# Mutating a nanobody against 6-phosphogluconolactonase

The starting design is a 125-residue nanobody (VHH) that sits against a strand and nearby helices and loops of 6-phosphogluconolactonase from a cartilaginous fish. All structures and binding effects here are model predictions, not experimental findings.

Target: LIQKQLLSKISIPNNHVVAINPTLPVEEAAKDYAVRLRELFPGDNMPVFDLLILGMGPDGHTCSLFPDHPLLKEQTQIIAPISNSPKPPPRRITMTLPLLNAARSAVFVVTGDSKATVLKEVLEGKSANPLPAGLVQPAEVNWFVDQASASKLSSPGDQDLP

Starting design: QVQLVESGGGLVQTGGSLRLSCAASGRTSSIYTYGWFRQAPGKEREFVSSIRLKPTTFFYANSVKGRFTISRDNAKNTVYLQMNSLKAEDTAVYYCAAADSKETRYNNPGDYQYWGQGTQVTVSS

In silico complex, binder last:
Amino acid sequence: LIQKQLLSKISIPNNHVVAINPTLPVEEAAKDYAVRLRELFPGDNMPVFDLLILGMGPDGHTCSLFPDHPLLKEQTQIIAPISNSPKPPPRRITMTLPLLNAARSAVFVVTGDSKATVLKEVLEGKSANPLPAGLVQPAEVNWFVDQASASKLSSPGDQDLP
Amino acid sequence: QVQLVESGGGLVQTGGSLRLSCAASGRTSSIYTYGWFRQAPGKEREFVSSIRLKPTTFFYANSVKGRFTISRDNAKNTVYLQMNSLKAEDTAVYYCAAADSKETRYNNPGDYQYWGQGTQVTVSS
């Protein structure tokens, strides 16, 4: 519901839709996708998206960037393969943190109570090891959450009433 | 040390729209969260919507989700509540609130330190 309202205000030209080539092995698919993406953003610099629309899993992953995965340290590839994803399918391609953090803006849309614990950690946690969604920090980040996913925010740690 | 003044309330027909404004003045740089709450006669004050500023996070009560939109104009220190598709049950006094603590529960009026005087919204058929 919230996604529908947001997307209805965004116009995407059809010729700017880039799809994964499903006939390629994951390593080649990542390289192919990176090439296609750079063709849309000519120049020798990092592609800069105006807006990223992202989700977050109950473990705090975004895209296919999972907690403690070595890809979180990737610094050069904009699209990378992952062959041991904890979620099916195990072989995927993903945007990397360099690409995500080069964007002008990101919007996270998070719904459901299965996300509540991890959303609290991402938005309010003080850990030195942020979860992957917390590592996505382009110049502007906005979060849209529902009551279920937000149920633990500002943890009531709430005072016992006497 | 933070003052909040609401405006934009009034009488409107079912299905109509209103936009409430909350002008903030004073030490607004200390504010982490702005919220809208409402209170109908004989009822407890209830959460409507809030915006937390670090990181920017938008919250809505289920009863208003999809119909109301909170926004903020940082240059004017003004928070807005755009209310569409208004229903009779939206009739209430609407209050703007602000909190200067990172530990504010977004939907708990007791965690907000600064309050406006309220603006009446009446939805009639």
């Amino acid at each position: 519901l919230i996604q529908k309202q947001l997307l209805s205000k965004i116009s995407i030209p059809n010729n700017h839709v880039v799809a994964i080539n499903p006939t390629l092995p994951v390593e080649e698919a990542a390289k192919d996708y990176a090439v296609r993406l750079r063709e849309l953003f000519p120049g020798d610099n990092m592609p800069v998206f105006d807006l990223l629309i992202l989700g977050m899993g109950p473990d705090g992953h975004t895209c296919s960037l999972f907690p403690d995965h070595p890809l979180l340290k990737e610094q050069t590839q904009i699209i990378a393969p992952i062959s041991n994803s904890p979620k099916p399918p195990p072989r995927r391609i993903t945007m990397t943190l360099p690409l995500l953090n080069a964007a002008r803006s990101a919007v996270f849309v998070v719904t459901g109570d299965s996300k509540a614990t991890v959303l609290k950690e991402v938005l309010e946690g003080k850990s030195a090891n942020p979860l992957p969604a917390g590592l996505v920090q382009p110049a502007e980040v906005n979060w849209f959450v529902d009551q279920a996913s937000a149920s633990k925010l500002s943890s009531p740690g709430d005072q016992d009433l006497p | 040390q933070v003052q909040l003044v609401e405006s934009g309330g009034g009488l409107v027909q079912t299905g109509g729209s209103l936009r409430l404004s909350c002008a903030a003045s004073g030490r607004t740089s200390s504010i982490y969260t702005y919220g809208w709450f409402r209170q109908a006669p004989g009822k407890e004050r209830e959460f409507v919507s809030s915006i937390r500023l670090k990181p920017t996070t938008f919250f809505y009560a289920n009863s208003v989700k999809g119909r109301f939109t909170i926004s903020r104009d940082n240059a004017k220190n003004t928070v807005y509540l755009q209310m569409n598709s208004l229903k009779a049950e939206d009739t209430a006094v609407y209050y703007c609130a602000a909190a200067d603590s990172k530990e504010t529960r977004y939907n708990n009026p007791g965690d907000y330190q600064y309050w406006g005087q309220g603006t009446q919204v009446t939805v009639s058929s």

Numbering is sequential along each chain and follows no antibody scheme. The binder's CDR2 runs along the target strand V141–V145, where binder T56 and F58 form backbone hydrogen bonds with target W143. Binder P55, T57 and F59 cover a largely hydrophobic surface made of target L123, W143, V145, A150 and L153. Around this core, binder R52 forms a salt bridge with target E124, framework N62 hydrogen-bonds to target Q147, and CDR3 reaches target A150, S154 and P156.

Each mutant is made from, and compared with, the best design so far, called the baseline.

## 1. E103L/R105Q/Y106M

This CDR3 triple mutation weakens predicted binding. In the baseline, binder E103 grazes target S154, R105 rests against target S154 and P156, and Y106 lies on target A150. The mutations remove two charges and an aromatic ring. The mutant has no reliable docked position, and their effects cannot be separated.

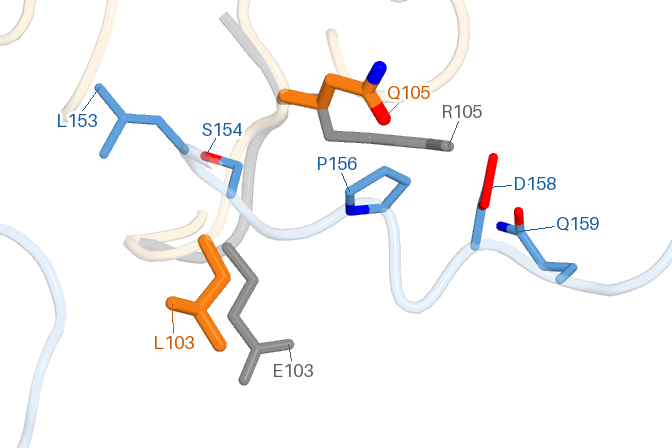
R105Q and E103L, laid onto the baseline pose near target L153, S154 and P156, with old side chains gray, new ones orange and target residues blue. Throughout, dashed lines are the polar contacts of just the one model drawn; the text follows the consensus of the predictions, so the two can differ.

## 2. T57V

Predicted binding is weaker with T57V. Binder T57 lies against target W143 and V145. Valine keeps its branched shape and replaces the hydroxyl with a methyl group, which would seem to suit these hydrophobic neighbours. Yet the mutant cannot be placed with confidence, a result the contacts do not explain.

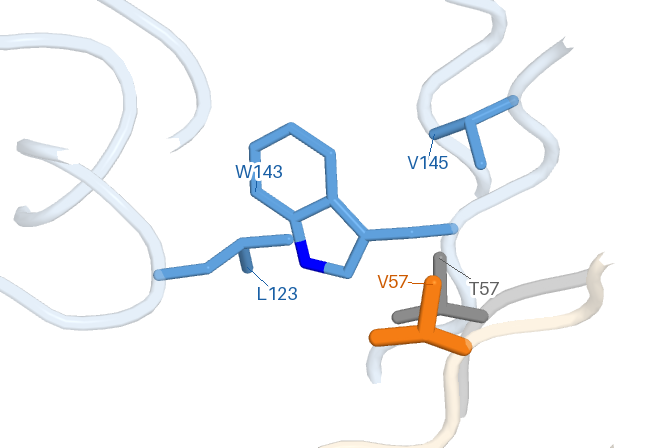
T57V beside target L123, W143 and V145.

## 3. F58D

F58D lowers predicted binding. The binder's phenyl ring covers target N142 and F144, whereas the mutant's placement is uncertain. A short, charged aspartate probably covers this surface poorly, and it is also ill suited to strand geometry.

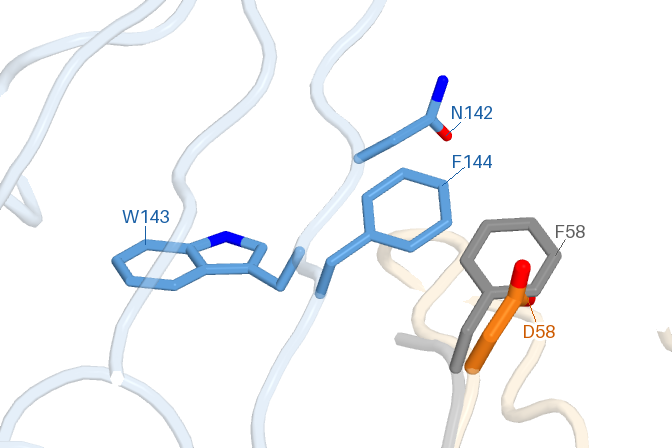
F58D, laid onto the baseline pose beside target N142, W143 and F144.

## 4. T104R

With T104R, predicted binding weakens. Binder T104 in CDR3 makes a backbone hydrogen bond to target S154, which arginine could in principle retain. No dependable pose emerges, however; the long, charged side chain may crowd or reshape the loop.

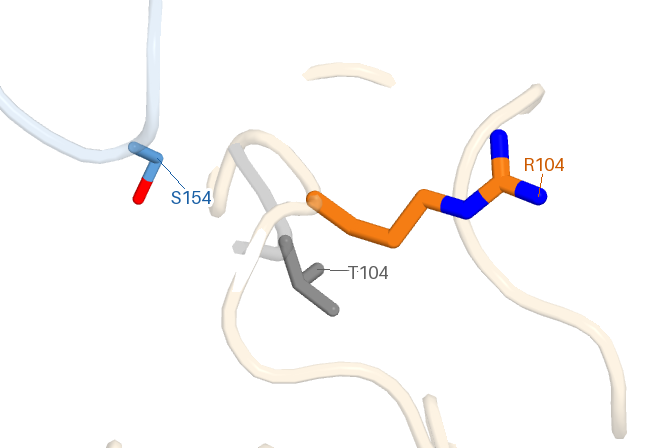
T104R near target S154.

## 5. T57V/E103Y/Y106W

Together, these mutations give weaker predicted binding. They alter the binder's contacts with target W143 and V145 (position 57), S154 (103) and A150 (106), and leave the docking unresolved. T57V is already unfavorable alone on this baseline, so the result says little about the two larger aromatic side chains.

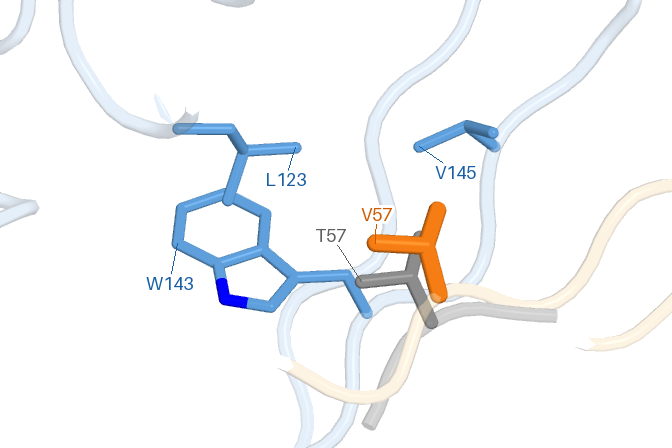
The T57V mutation of this mutant, with target L123, W143 and V145.

## 6. T56N/F58V/F59Q

Predicted binding drops for this CDR2 triple mutant. In the baseline, binder T56 and F58 pair with the target strand and touch N142, while F59 covers target V145, A150 and L153. The mutant has no trustworthy pose. Losing both rings plausibly costs hydrophobic contact, but no single mutation can be blamed. The starting design remains the baseline.

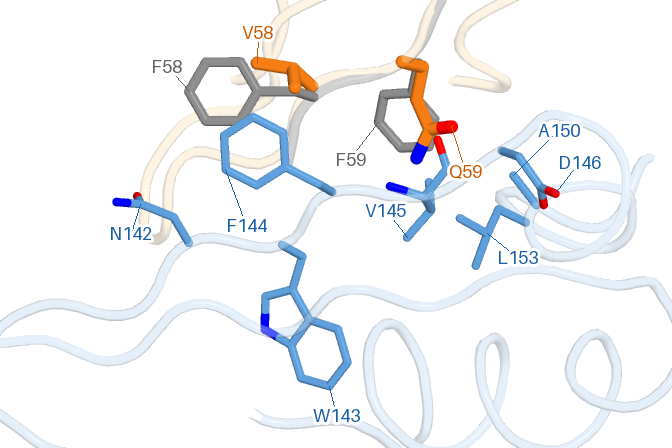
F59Q and F58V, laid onto the baseline pose near target N142–D146, A150 and L153.

## 7. F58H

F58H strengthens predicted binding. Like phenylalanine, the binder's histidine lies against target F144, but it also hydrogen-bonds to target N142. Its backbone now pairs with target V145 as well as W143, and binder framework K65 gains a salt bridge with target D146. A flat ring with polar nitrogens appears well matched to a site bordered by an aromatic ring and an amide. F58H is carried forward.

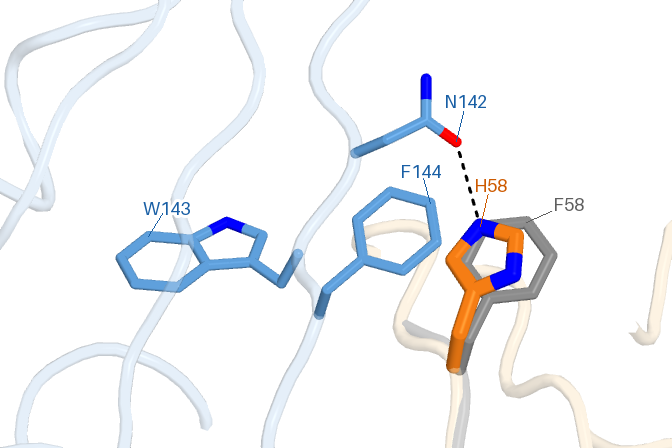
F58H beside target N142, W143 and F144.

## 8. H58V

Predicted binding is far weaker with H58V, and the mutant lacks a reliable pose. Valine favors strands, but it has neither a ring to lay against target F144 nor a polar group for target N142. Taken with F58D, this suggests that binder position 58 needs a ring, preferably one that can hydrogen-bond.

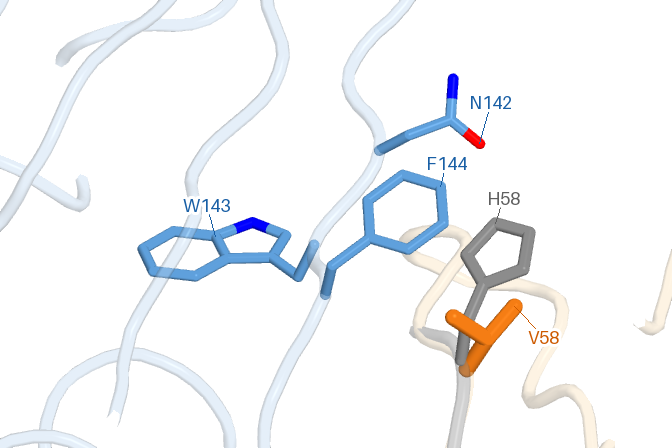
H58V, laid onto the baseline pose beside target N142, W143 and F144.

## 9. Y106W

The Y106W mutant shows stronger predicted binding. The binder's tyrosine touches target A150; tryptophan keeps that contact, extends to target Q147 and hydrogen-bonds to the A150 backbone. The broader ring and its NH donor probably account for the gain, which comes despite loss of the salt bridge between binder K65 and target D146. The baseline becomes F58H/Y106W.

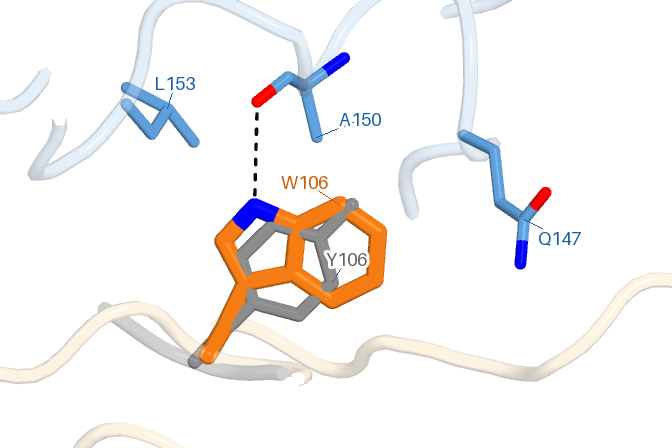
Y106W near target Q147, A150 and L153.

## 10. F59Y

F59Y makes predicted binding much weaker. Binder F59 sits among target V145, A150 and L153, none of which offers a polar side chain to an added hydroxyl. The mutant cannot be docked with confidence, so crowding or burial of an unpaired hydroxyl is only a likely explanation.

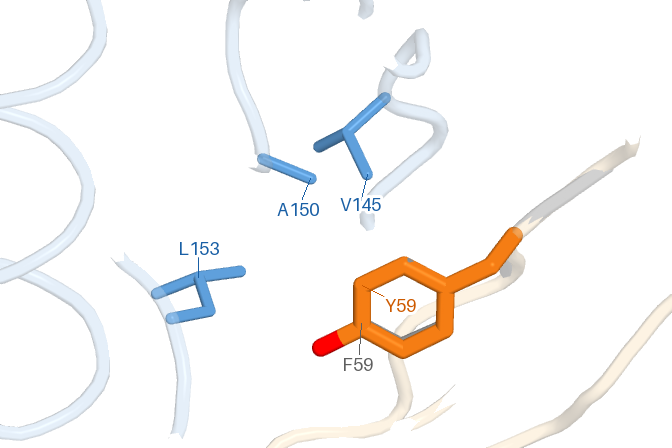
F59Y, laid onto the baseline pose beside target V145, A150 and L153.

## 11. R105N

Predicted binding weakens with R105N. In this baseline, binder R105 only brushes target S154, and asparagine makes similarly faint contact with L153 and S154. Elsewhere, binder N62 gains a backbone hydrogen bond to target Q147 and the K65 salt bridge with target D146 returns, while binder P55 loses contact with target L123. These mixed shifts give no clear cause, though they suggest that this salt bridge is a poor guide to the outcome.

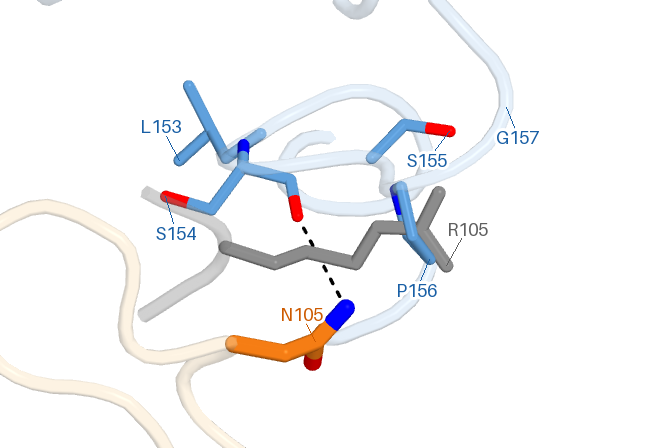
R105N alongside target L153–G157.

## 12. W106L

W106L sharply weakens predicted binding and leaves the pose uncertain. Leucine is hydrophobic, but it lacks the broad ring with which binder W106 spans target Q147 and A150, and its side chain cannot hydrogen-bond to the A150 backbone. Those features appear important in this baseline.

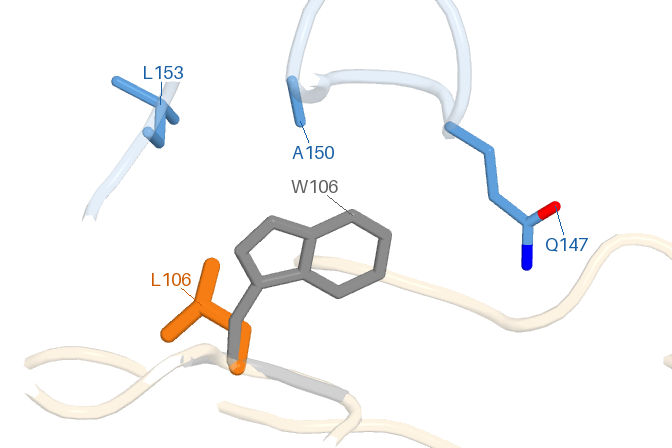
W106L, laid onto the baseline pose near target Q147, A150 and L153.

## 13. R52Q

With R52Q, predicted binding is weaker. Binder R52 in CDR2 forms a salt bridge with target E124 and, in this baseline, a hydrogen bond to target S154. The shorter, neutral glutamine loses both and only grazes S154, while binder N62 loses its packing against target Q147. Arginine's charge and reach both seem useful here.

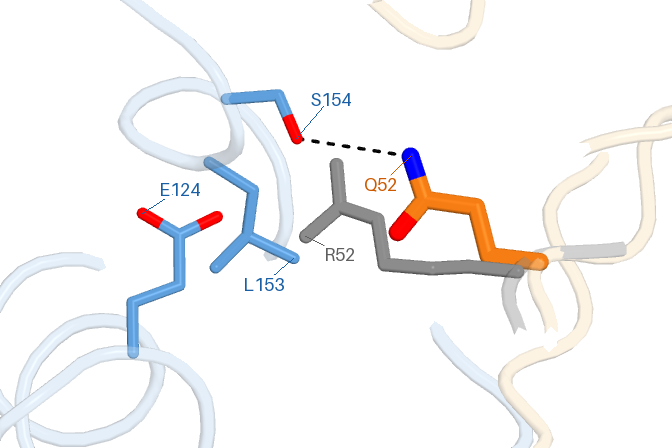
R52Q near target E124, L153 and S154.

## 14. F59P

Predicted binding falls steeply with F59P, and no credible pose is found. Proline removes the binder ring that covers target V145, A150 and L153. It also constrains the backbone immediately after H58, which may disturb pairing with the target strand. The baseline is still F58H/Y106W.

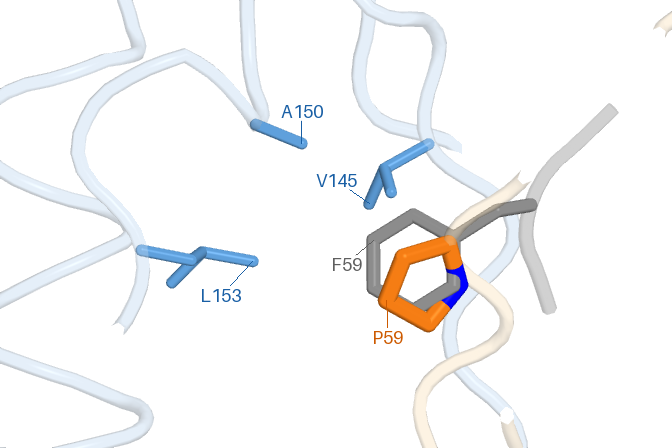
F59P near target V145, A150 and L153.

## 15. T57V/F59L/W106M

This combination gives stronger predicted binding. Binder V57 keeps the contacts with target W143 and V145. Binder L59 still touches target V145 but trades A150 and L153 for D146 and Q147. M106 has no persistent target contact, and neighbouring binder N107 now hydrogen-bonds to target Q147. Binder N62 loses its contacts with Q147, and P55 its contact with target W143.

The interface appears to have rearranged, and no single mutation can be credited. T57V is unfavorable alone in the starting design, and W106L is costly, so the value of these positions seems to depend on their surroundings. All three mutations are carried forward.

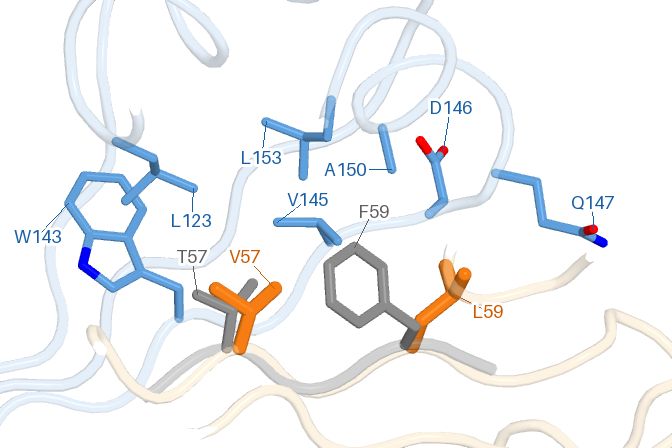
F59L and T57V with target L123, W143, V145, D146, Q147, A150 and L153.

## 16. L59F

Restoring phenylalanine with L59F makes predicted binding far weaker. Binder L59 fits against target V145, D146 and Q147, whereas the mutant has no reliable placement. Leucine therefore matters alongside V57 and M106. Phenylalanine is accommodated in earlier baselines, so its larger, rigid ring probably conflicts with the rearranged interface specifically.

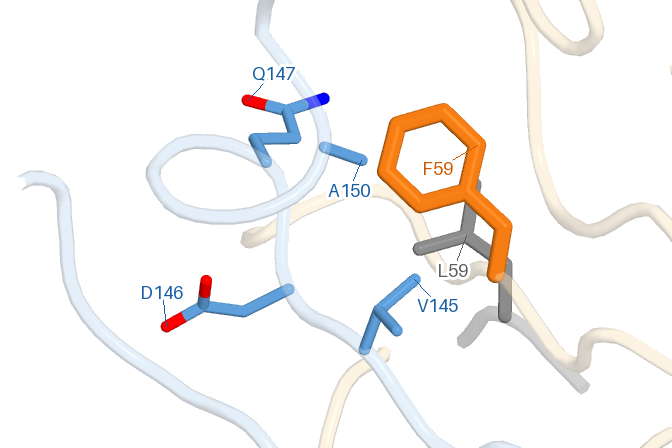
L59F beside target V145, D146, Q147 and A150.

## Final design and target preferences

The best design is mutant 15, which differs from the start by T57V/F58H/F59L/Y106M. Its predicted binding is far stronger than that of the starting design, and its interface is modelled with moderate confidence.

Final design: QVQLVESGGGLVQTGGSLRLSCAASGRTSSIYTYGWFRQAPGKEREFVSSIRLKPTVHLYANSVKGRFTISRDNAKNTVYLQMNSLKAEDTAVYYCAAADSKETRMNNPGDYQYWGQGTQVTVSS

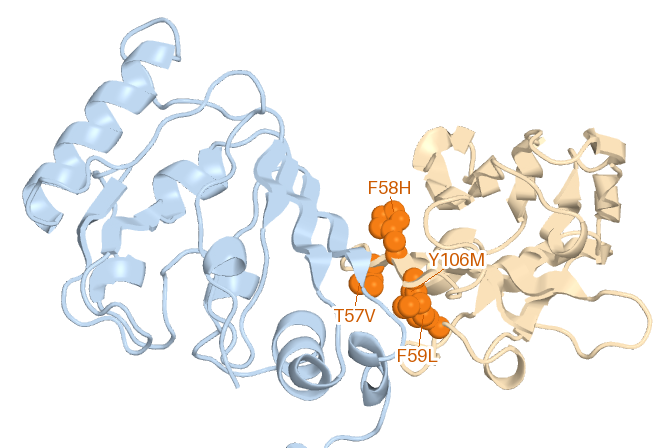
The whole final complex, with the target pale blue, the binder pale orange and side chains that differ from the start as orange spheres.

The predictions favor a binder whose CDR2 pairs with the target strand, through backbone hydrogen bonds from binder T56 and H58 to target W143 and from H58 to V145. Histidine is the best side chain tested at binder position 58, combining a ring for target F144 with a hydrogen bond to N142. Binder Y60 also lies against F144. Nonpolar binder P55, V57 and L59 cover target L123, W143 and V145, and arginine at binder position 52 supplies a positive charge for target E124.

CDR3 adds hydrogen bonds from the T104 backbone to target S154 and from N107 to target Q147. The favored side chains at binder positions 59 and 106 appear linked: F59 does well with W106, while L59 does better in combination with V57 and M106.

The predictions disfavor aspartate or valine at binder position 58, tyrosine or proline at 59, glutamine at 52, arginine at 104, asparagine at 105 and leucine at 106, each in the background tested. They also argue against introducing V57 alone into the starting design, or returning to F59 once V57 and M106 are in place.